# Shaping a minibinder against a Bradyrhizobium (R)-hydratase

A phenylalanine sits on a loop of the Bradyrhizobium (R)-hydratase, offering its aromatic ring to a 79-residue minibinder. Nearby helices complete the site with a proline, a leucine, another phenylalanine and several polar or charged side chains.

Target sequence: MKTDSPISLVDIAELSSATAEFDFVVGETEQQAFASISGDFNPLHLDPEFARGRGLKGAVVYGAMIVAQISRIIGMRLPGSAGIWSSLKIDFREPLYVGEAAHIFAQVTHYSEAARSLSLKIKVASGERTIATASALATLHLS

Starting binder: MSADDEGLSPEDQADLAAAERILRQIVESYADSPPSEKAEYRASFERVFIRMYETKYGGTPPSPAFLRRLREIVDRVFR

Here is the predicted structure of the unmutated complex.
Amino acid sequence: MKTDSPISLVDIAELSSATAEFDFVVGETEQQAFASISGDFNPLHLDPEFARGRGLKGAVVYGAMIVAQISRIIGMRLPGSAGIWSSLKIDFREPLYVGEAAHIFAQVTHYSEAARSLSLKIKVASGERTIATASALATLHLS
Amino acid sequence: MSADDEGLSPEDQADLAAAERILRQIVESYADSPPSEKAEYRASFERVFIRMYETKYGGTPPSPAFLRRLREIVDRVFR
Repeated sequence: MKTDSPISLVDIAELSSATAEFDFVVGETEQQAFASISGDFNPLHLDPEFARGRGLKGAVVYGAMIVAQISRIIGMRLPGSAGIWSSLKIDFREPLYVGEAAHIFAQVTHYSEAARSLSLKIKVASGERTIATASALATLHLS
Repeated sequence: MSADDEGLSPEDQADLAAAERILRQIVESYADSPPSEKAEYRASFERVFIRMYETKYGGTPPSPAFLRRLREIVDRVFR
């Protein structure tokens, strides 16, 4: 990964306005793997026919798999190895369907020197639909 | 060995055992469901395990012997 060196004042200034984003798709393989890891075999997530019988478009991506994409942004980019993820508040707005293209965007909104924490605002969308919104904290490794 | 095991590979037998373990872990969540809802869940879990098989084996559908055994397991657990 990256250096374990403490973050500098220049790095903090750059982080205070930083963003990160990527596109993703959650497929059947990922859903089935999560079912096996979690024990959550609710057929709304694994059986498109069952989900359609409940008025949904198809099998629904686990909320935890959306949280996994937030983990990817925090762990790989904002702030990556410069800190550790310490809290999350997430609201699930609309279902994301298995195989559906999605986009995650994260923006640093605040750095607290006293708490050594980075505040993030996060949105997950699929086309015009807002799938989830979240706020997160990451604690920086400062010397 | 019973005639029901004819045509089942060691991998098939392991996959069926795993399906039974999963079903037995989750069946209590449906214990109070009406009979019509249990029937819907039986059909759904059969489809789920077929889809998991196809994912594992590159889209290859399960054999008739595998399907027969899977249906027997699902019906037995969700009796």

That loop residue is the target's F41. The binder meets the site mostly through its second helix, with I22 reaching F41 from the first. All structures here are computed, and every outcome reflects a model's judgment of the interface, with nothing measured in the laboratory. Each candidate is made from the best design so far and compared with it, and mutations always refer to the binder.

## 1. F45Y

With F45Y, the modelled interaction gets stronger. The original phenylalanine, on the binder's second helix, rests against target F41 and P43. Tyrosine keeps both contacts and adds a hydrogen bond to the backbone of F41. The gain probably comes from its hydroxyl, which can engage the loop's main chain while the ring stays in place. Y45 is carried forward.

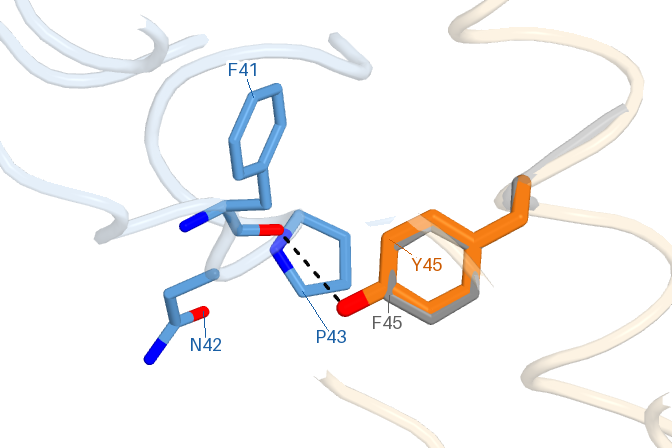
F45Y beside target F41, N42 and P43, with the old side chain in gray, the new one in orange and target residues in blue. These views use one predicted model apiece and draw its polar contacts as dashes; the text follows the consensus of the predictions, so the two can differ.

## 2. Y30I

Y30I, in the first helix, ranks worse. The tyrosine only grazes target P43, and isoleucine makes no consistent contact with the target. So faint a contact hardly explains the result, though the large ring may also help support the binder's own fold. Y30 stays.

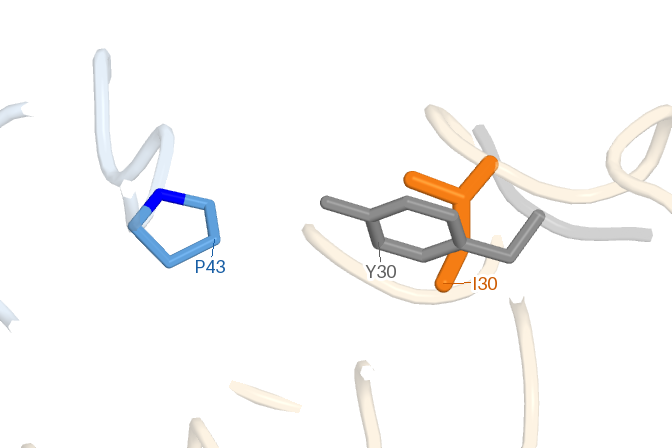
Y30I shown with target P43.

## 3. E40Y

Predicted affinity falls with E40Y. On the second helix, the glutamate lies against target F50 and forms a salt bridge with target R54. Tyrosine still reaches F50 but has no negative charge to offer the arginine, which suggests that an aromatic ring cannot make up for the lost ion pair.

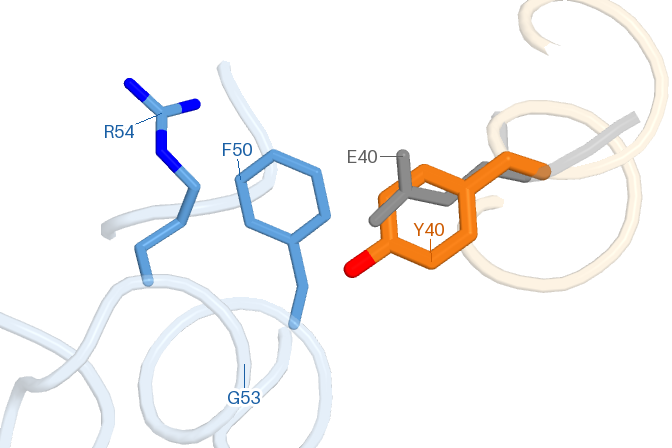
E40Y near target F50, G53 and R54.

## 4. E40P+Y41I+R51L

E40P+Y41I+R51L underperforms badly in silico. Binder positions 40 and 41 both let go of the target, giving up F50, P43 and the bridge to R54. Binder R51 pairs with target E28 and leans on P48, whereas leucine merely brushes Q32, L46 and P48. Proline may also disturb the second helix, but this candidate cannot separate the three effects.

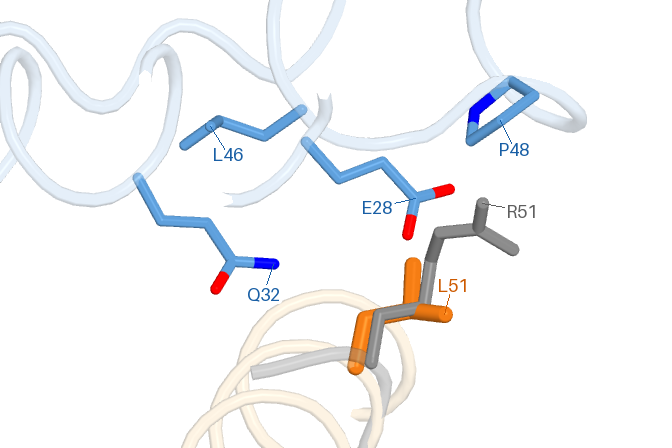
R51L among target E28, Q32, L46 and P48.

## 5. Y45I

Y45I is predicted to destabilize the complex severely. The tyrosine's packing against target F41 and P43 disappears along with its backbone hydrogen bond, and isoleucine finds no lasting contact in exchange. Hydrophobicity alone seems insufficient here: a short, branched side chain probably cannot span the distance that either aromatic ring covers.

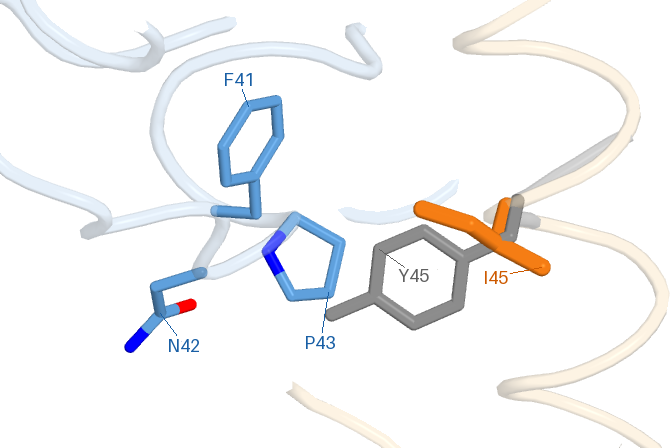
Y45I next to target F41, N42 and P43.

## 6. E40I+Y41E+Y45R

The candidate E40I+Y41E+Y45R ranks far worse. The model cannot place this binder reliably, so there are no new contacts to interpret. The original residues together cover target F41, P43 and F50 and pair with R54. Putting charges where rings meet nonpolar surface, while also removing a salt bridge, is a plausible cause.

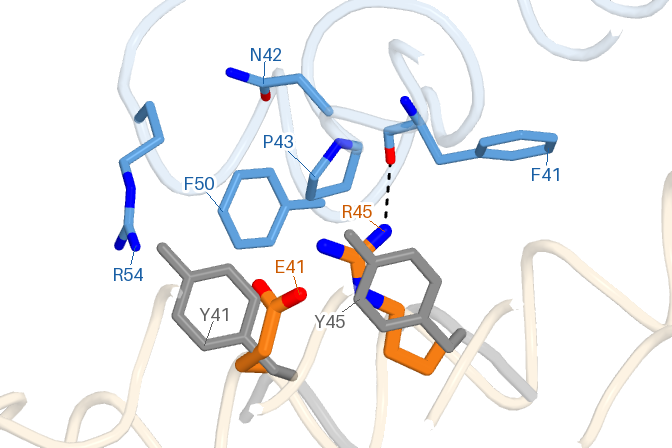
Y45R and Y41E with target F41, N42, P43, F50 and R54.

## 7. I22E+Y45R+T55M

The modelled interaction gets much weaker with I22E+Y45R+T55M. Glutamate at binder position 22 still meets target F41, but arginine at 45 only skims F41 and L46 and lacks the backbone hydrogen bond. Methionine at 55 trades target T29 and Q32 for E28.

Elsewhere, binder R47 loses its packing against target D47, and binder M52 comes off target F41. Flanking that nonpolar ring with charges may be costly, although no mutation is isolated here.

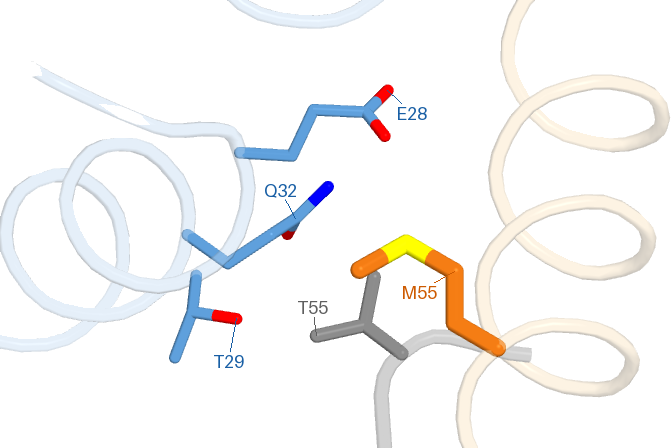
T55M alongside target E28, T29 and Q32.

## 8. M52N

M52N sends predicted affinity sharply down. The methionine, on the second helix, contacts both Q32 and F41 of the target. Asparagine stays against Q32 and even hydrogen-bonds to it, but loses F41. A new polar bond, which must compete with water, apparently does not repay the loss of a long nonpolar side chain.

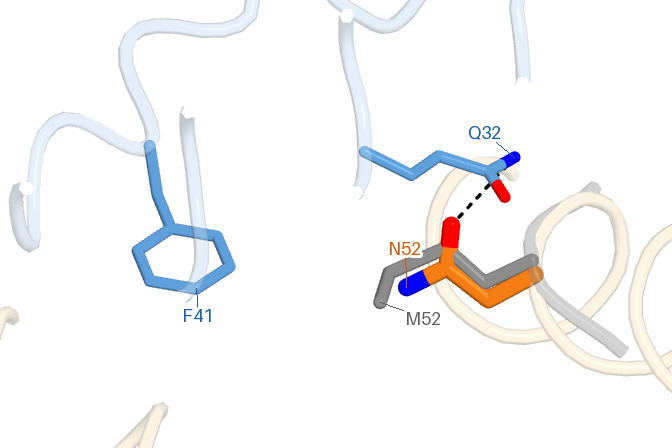
M52N with target Q32 and F41.

## 9. Y41D+R47E+V48I

In silico, Y41D+R47E+V48I underperforms by a wide margin, and no trustworthy binding arrangement emerges. In the best design so far, binder Y41 covers target P43 and F50, binder R47 pairs with target D47 and E49, and binder V48 touches target L46. The new carboxylates could be repelled by that acidic patch. The isoleucine's own effect cannot be read from this combination.

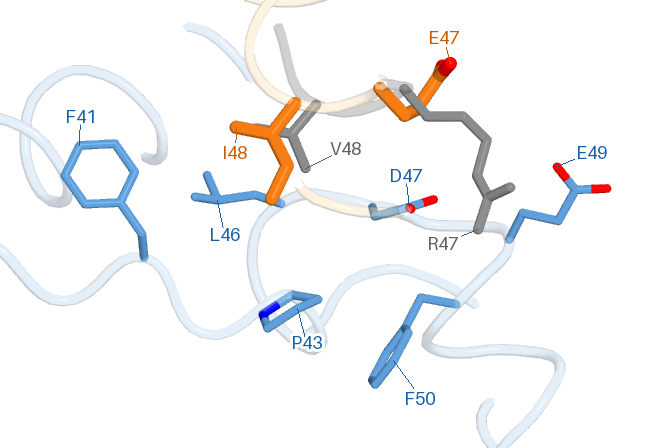
V48I and R47E near target P43, L46, D47 and E49.

## 10. R47N

R47N weakens the modelled interaction. The binder's arginine lies along target D47 and E49 and forms salt bridges with both, while asparagine scarcely reaches either. This acidic edge of the site appears to suit a long, positively charged side chain, and asparagine is short and neutral.

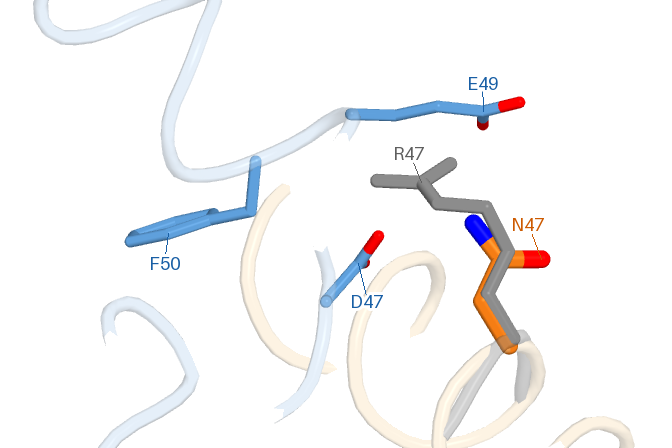
R47N beside target D47, E49 and F50.

## 11. I22L+R51Q+M52L

A large fall in predicted affinity follows I22L+R51Q+M52L. Leucine at 22 preserves the contact with target F41. Glutamine at 51 exchanges the salt bridge to target E28 and the contact with P48 for a hydrogen bond to the backbone of target L46. Leucine at 52 keeps target Q32 but misses F41, and binder T55 slips off target T29. These modest-looking substitutions may add up through lost charge and reach.

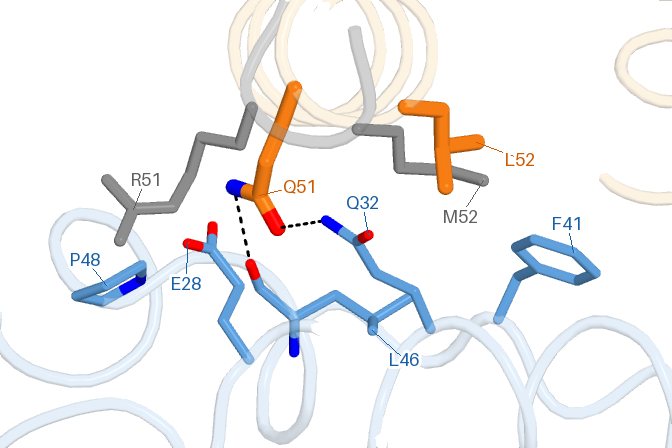
R51Q and M52L among target E28, Q32, F41, L46 and P48.

## 12. E40P

On its own, E40P ranks worse. The salt bridge with target R54 is gone, and only a glancing contact with F50 remains. Proline also lacks the backbone NH used in helical hydrogen bonding. The setback is smaller than in candidate 4, implying that Y41I, R51L or both add to the damage there.

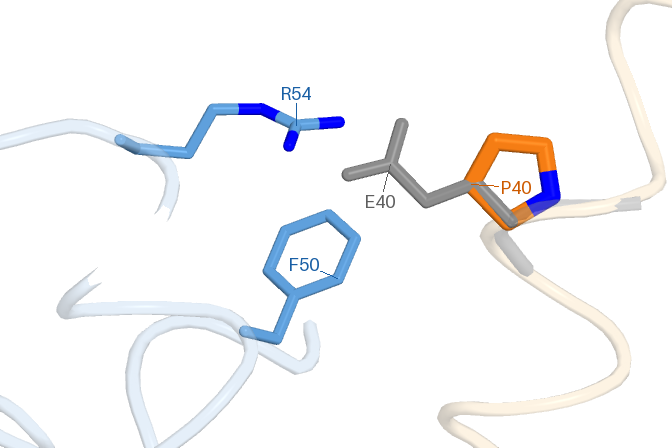
E40P shown with target F50 and R54.

## 13. I26M+R51K+M52S

I26M+R51K+M52S is predicted to destabilize the complex greatly, and the binder's placement becomes uncertain. Beforehand, I26 on the binder's first helix makes only slight contact with target F41, while binder R51 engages target E28 and P48 and binder M52 spans Q32 and F41. Lysine keeps the charge with less reach, and serine removes most of methionine's bulk. The latter echoes M52N, but its share is unknown.

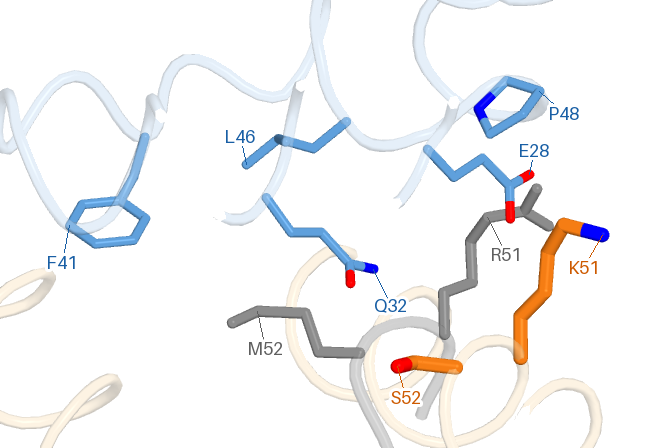
R51K and M52S with target E28, Q32, F41, L46 and P48.

## 14. D5L+Y30I+E40R

With D5L+Y30I+E40R, the modelled interaction becomes far weaker. Binder position 5, in a loop, has no persistent target contact before or after, and position 30 again loses its light touch on target P43. Arginine at 40 puts a positive charge close to target R54, which now pairs with binder E37. That substitute bridge does not rescue the candidate, perhaps because repulsion compounds the cost already seen for Y30I.

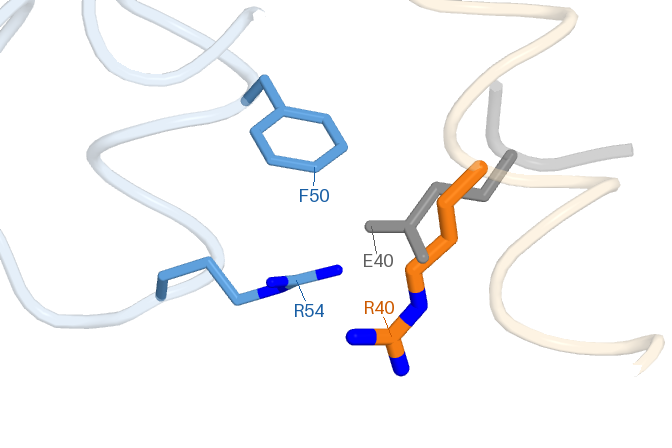
E40R next to target F50 and R54.

## 15. Y41N

Y41N underperforms in silico. The binder's tyrosine lies against target P43 and F50, and asparagine retains only marginal contact with them. Proline and phenylalanine rings both make good partners for an aromatic face, so the small polar amide probably leaves useful surface uncovered.

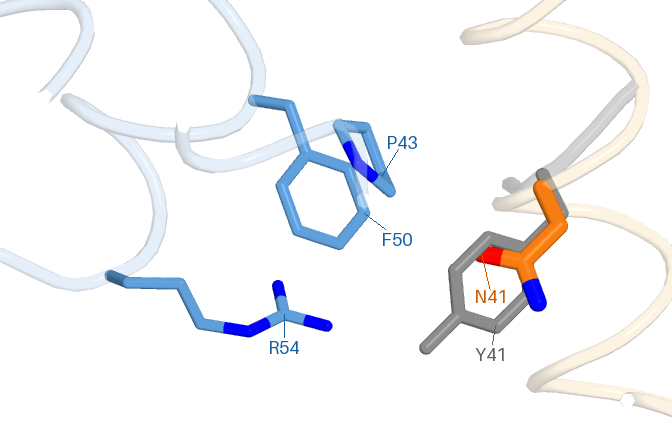
Y41N near target P43, F50 and R54.

## 16. Y30K+Y41D+T55Y

Predicted affinity drops steeply for Y30K+Y41D+T55Y, and the model settles on no dependable pose. The mutations remove the binder's rings at 30 and 41, both near target P43, and put a bulky ring in place of the threonine that meets target T29 and Q32. Losing either tyrosine alone is unfavorable in earlier candidates, so this result says little about T55Y itself.

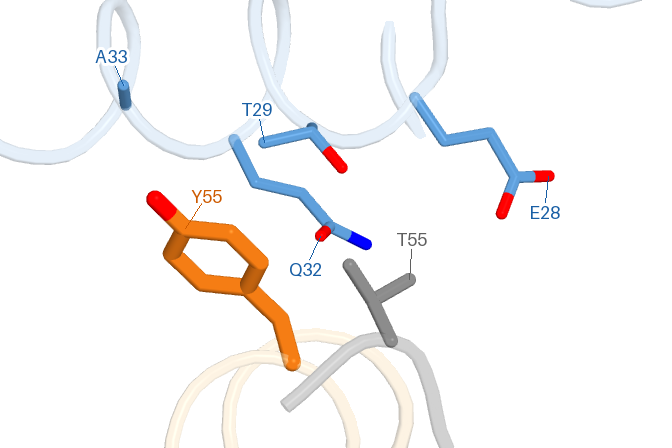
T55Y alongside target E28, T29, Q32 and A33.

## 17. V48I+T55I+F78L

V48I+T55I+F78L is predicted to stabilize the complex. Valine at 48 touches only target L46, whereas isoleucine, one carbon larger, also reaches P43 and D47. Isoleucine at 55 gives up target T29 and Q32, hydrogen bond included, and settles against E28. Binder position 78, in a loop, holds no regular target contact in either form, and binder R51 loses its contact with target P48.

Fuller packing at 48 is an attractive explanation, but none of these mutations is tested alone. V48I also appears in candidate 9, with different companions and the opposite outcome. All three mutations join Y45 in the best design so far.

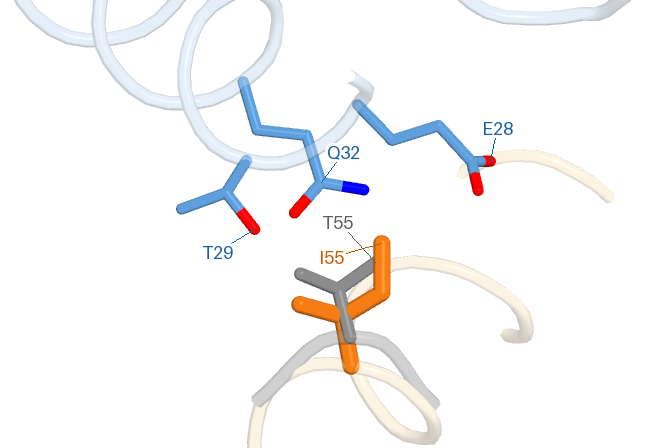
T55I beside target E28, T29 and Q32.

## 18. S44A

S44A ranks far worse, and the binder can no longer be positioned with confidence. The serine, on the second helix, hydrogen-bonds to target D47 and sits against target F50. Alanine differs only in lacking the hydroxyl and is generally comfortable in helices, so the lost hydrogen bond is the likeliest cause.

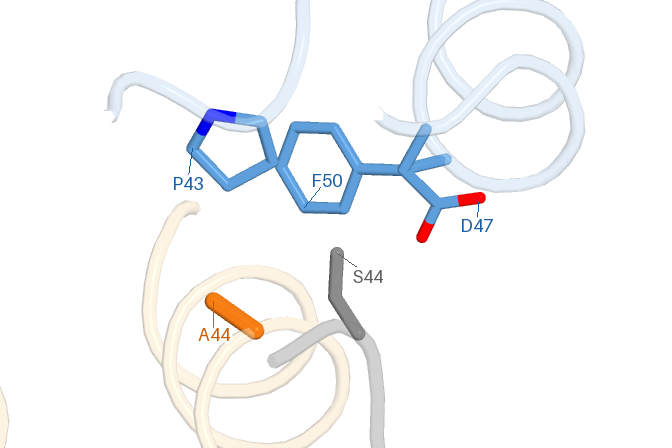
S44A laid onto the earlier design's pose, with target P43, D47 and F50.

## 19. S44V

S44V makes the modelled interaction much weaker, again without a reliable pose. Valine offers more nonpolar surface than serine but cannot hydrogen-bond to target D47, and its branching may crowd the space by target F50. The missing hydroxyl is the simplest explanation that fits both alanine and valine. S44 stays.

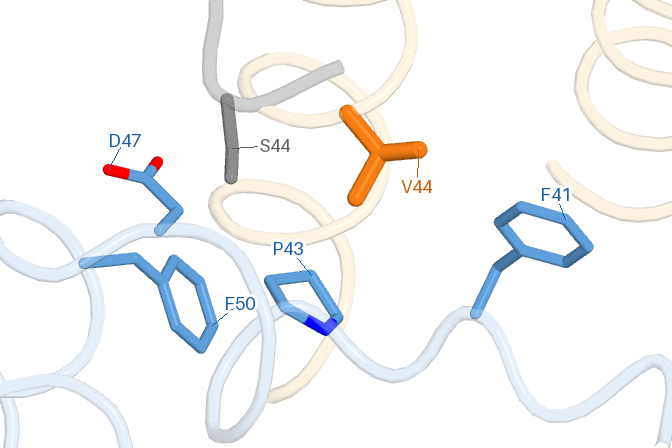
S44V laid onto the earlier design's pose, with target F41, P43, D47 and F50.

## The resulting design

The best design overall is candidate 17, which carries F45Y+V48I+T55I+F78L relative to the start. It outperforms the starting binder in silico, and its interface is predicted with confidence.

Final sequence: MSADDEGLSPEDQADLAAAERILRQIVESYADSPPSEKAEYRASYERIFIRMYEIKYGGTPPSPAFLRRLREIVDRVLR

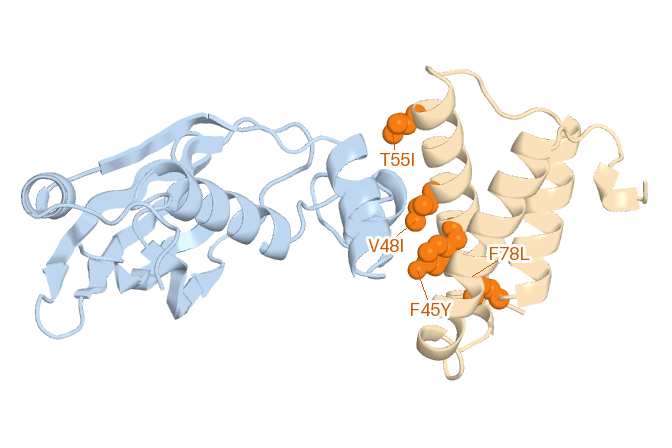
The whole final complex, with the target in pale blue, the binder in pale orange and side chains that differ from the start as orange spheres.

## What this target wants from a binder

The predictions favor a helix that lays aromatic and aliphatic side chains over the target's nonpolar patch. Binder Y41 covers target P43 and F50, while binder Y45 rests on P43 and hydrogen-bonds to the backbone of target F41. Between these tyrosines, position 44 is best served by a small hydroxyl-bearing side chain that can bond to target D47.

Around this center, the predictions favor complementary charges: binder E40 for target R54, binder R47 for target D47 and E49, and binder R51 for target E28. A long nonpolar methionine is preferred at 52, although in the final model it contacts only target Q32, leaving binder I22 against F41. Isoleucines at 48 and 55 are favored as part of a set with L78, their separate contributions unresolved.

The changes to avoid, by these predictions, are removing the hydroxyl at 44, replacing the rings at 30, 41 or 45 with smaller or charged side chains, shortening 52, putting proline at 40, and neutralizing or reversing the charges that pair with the target.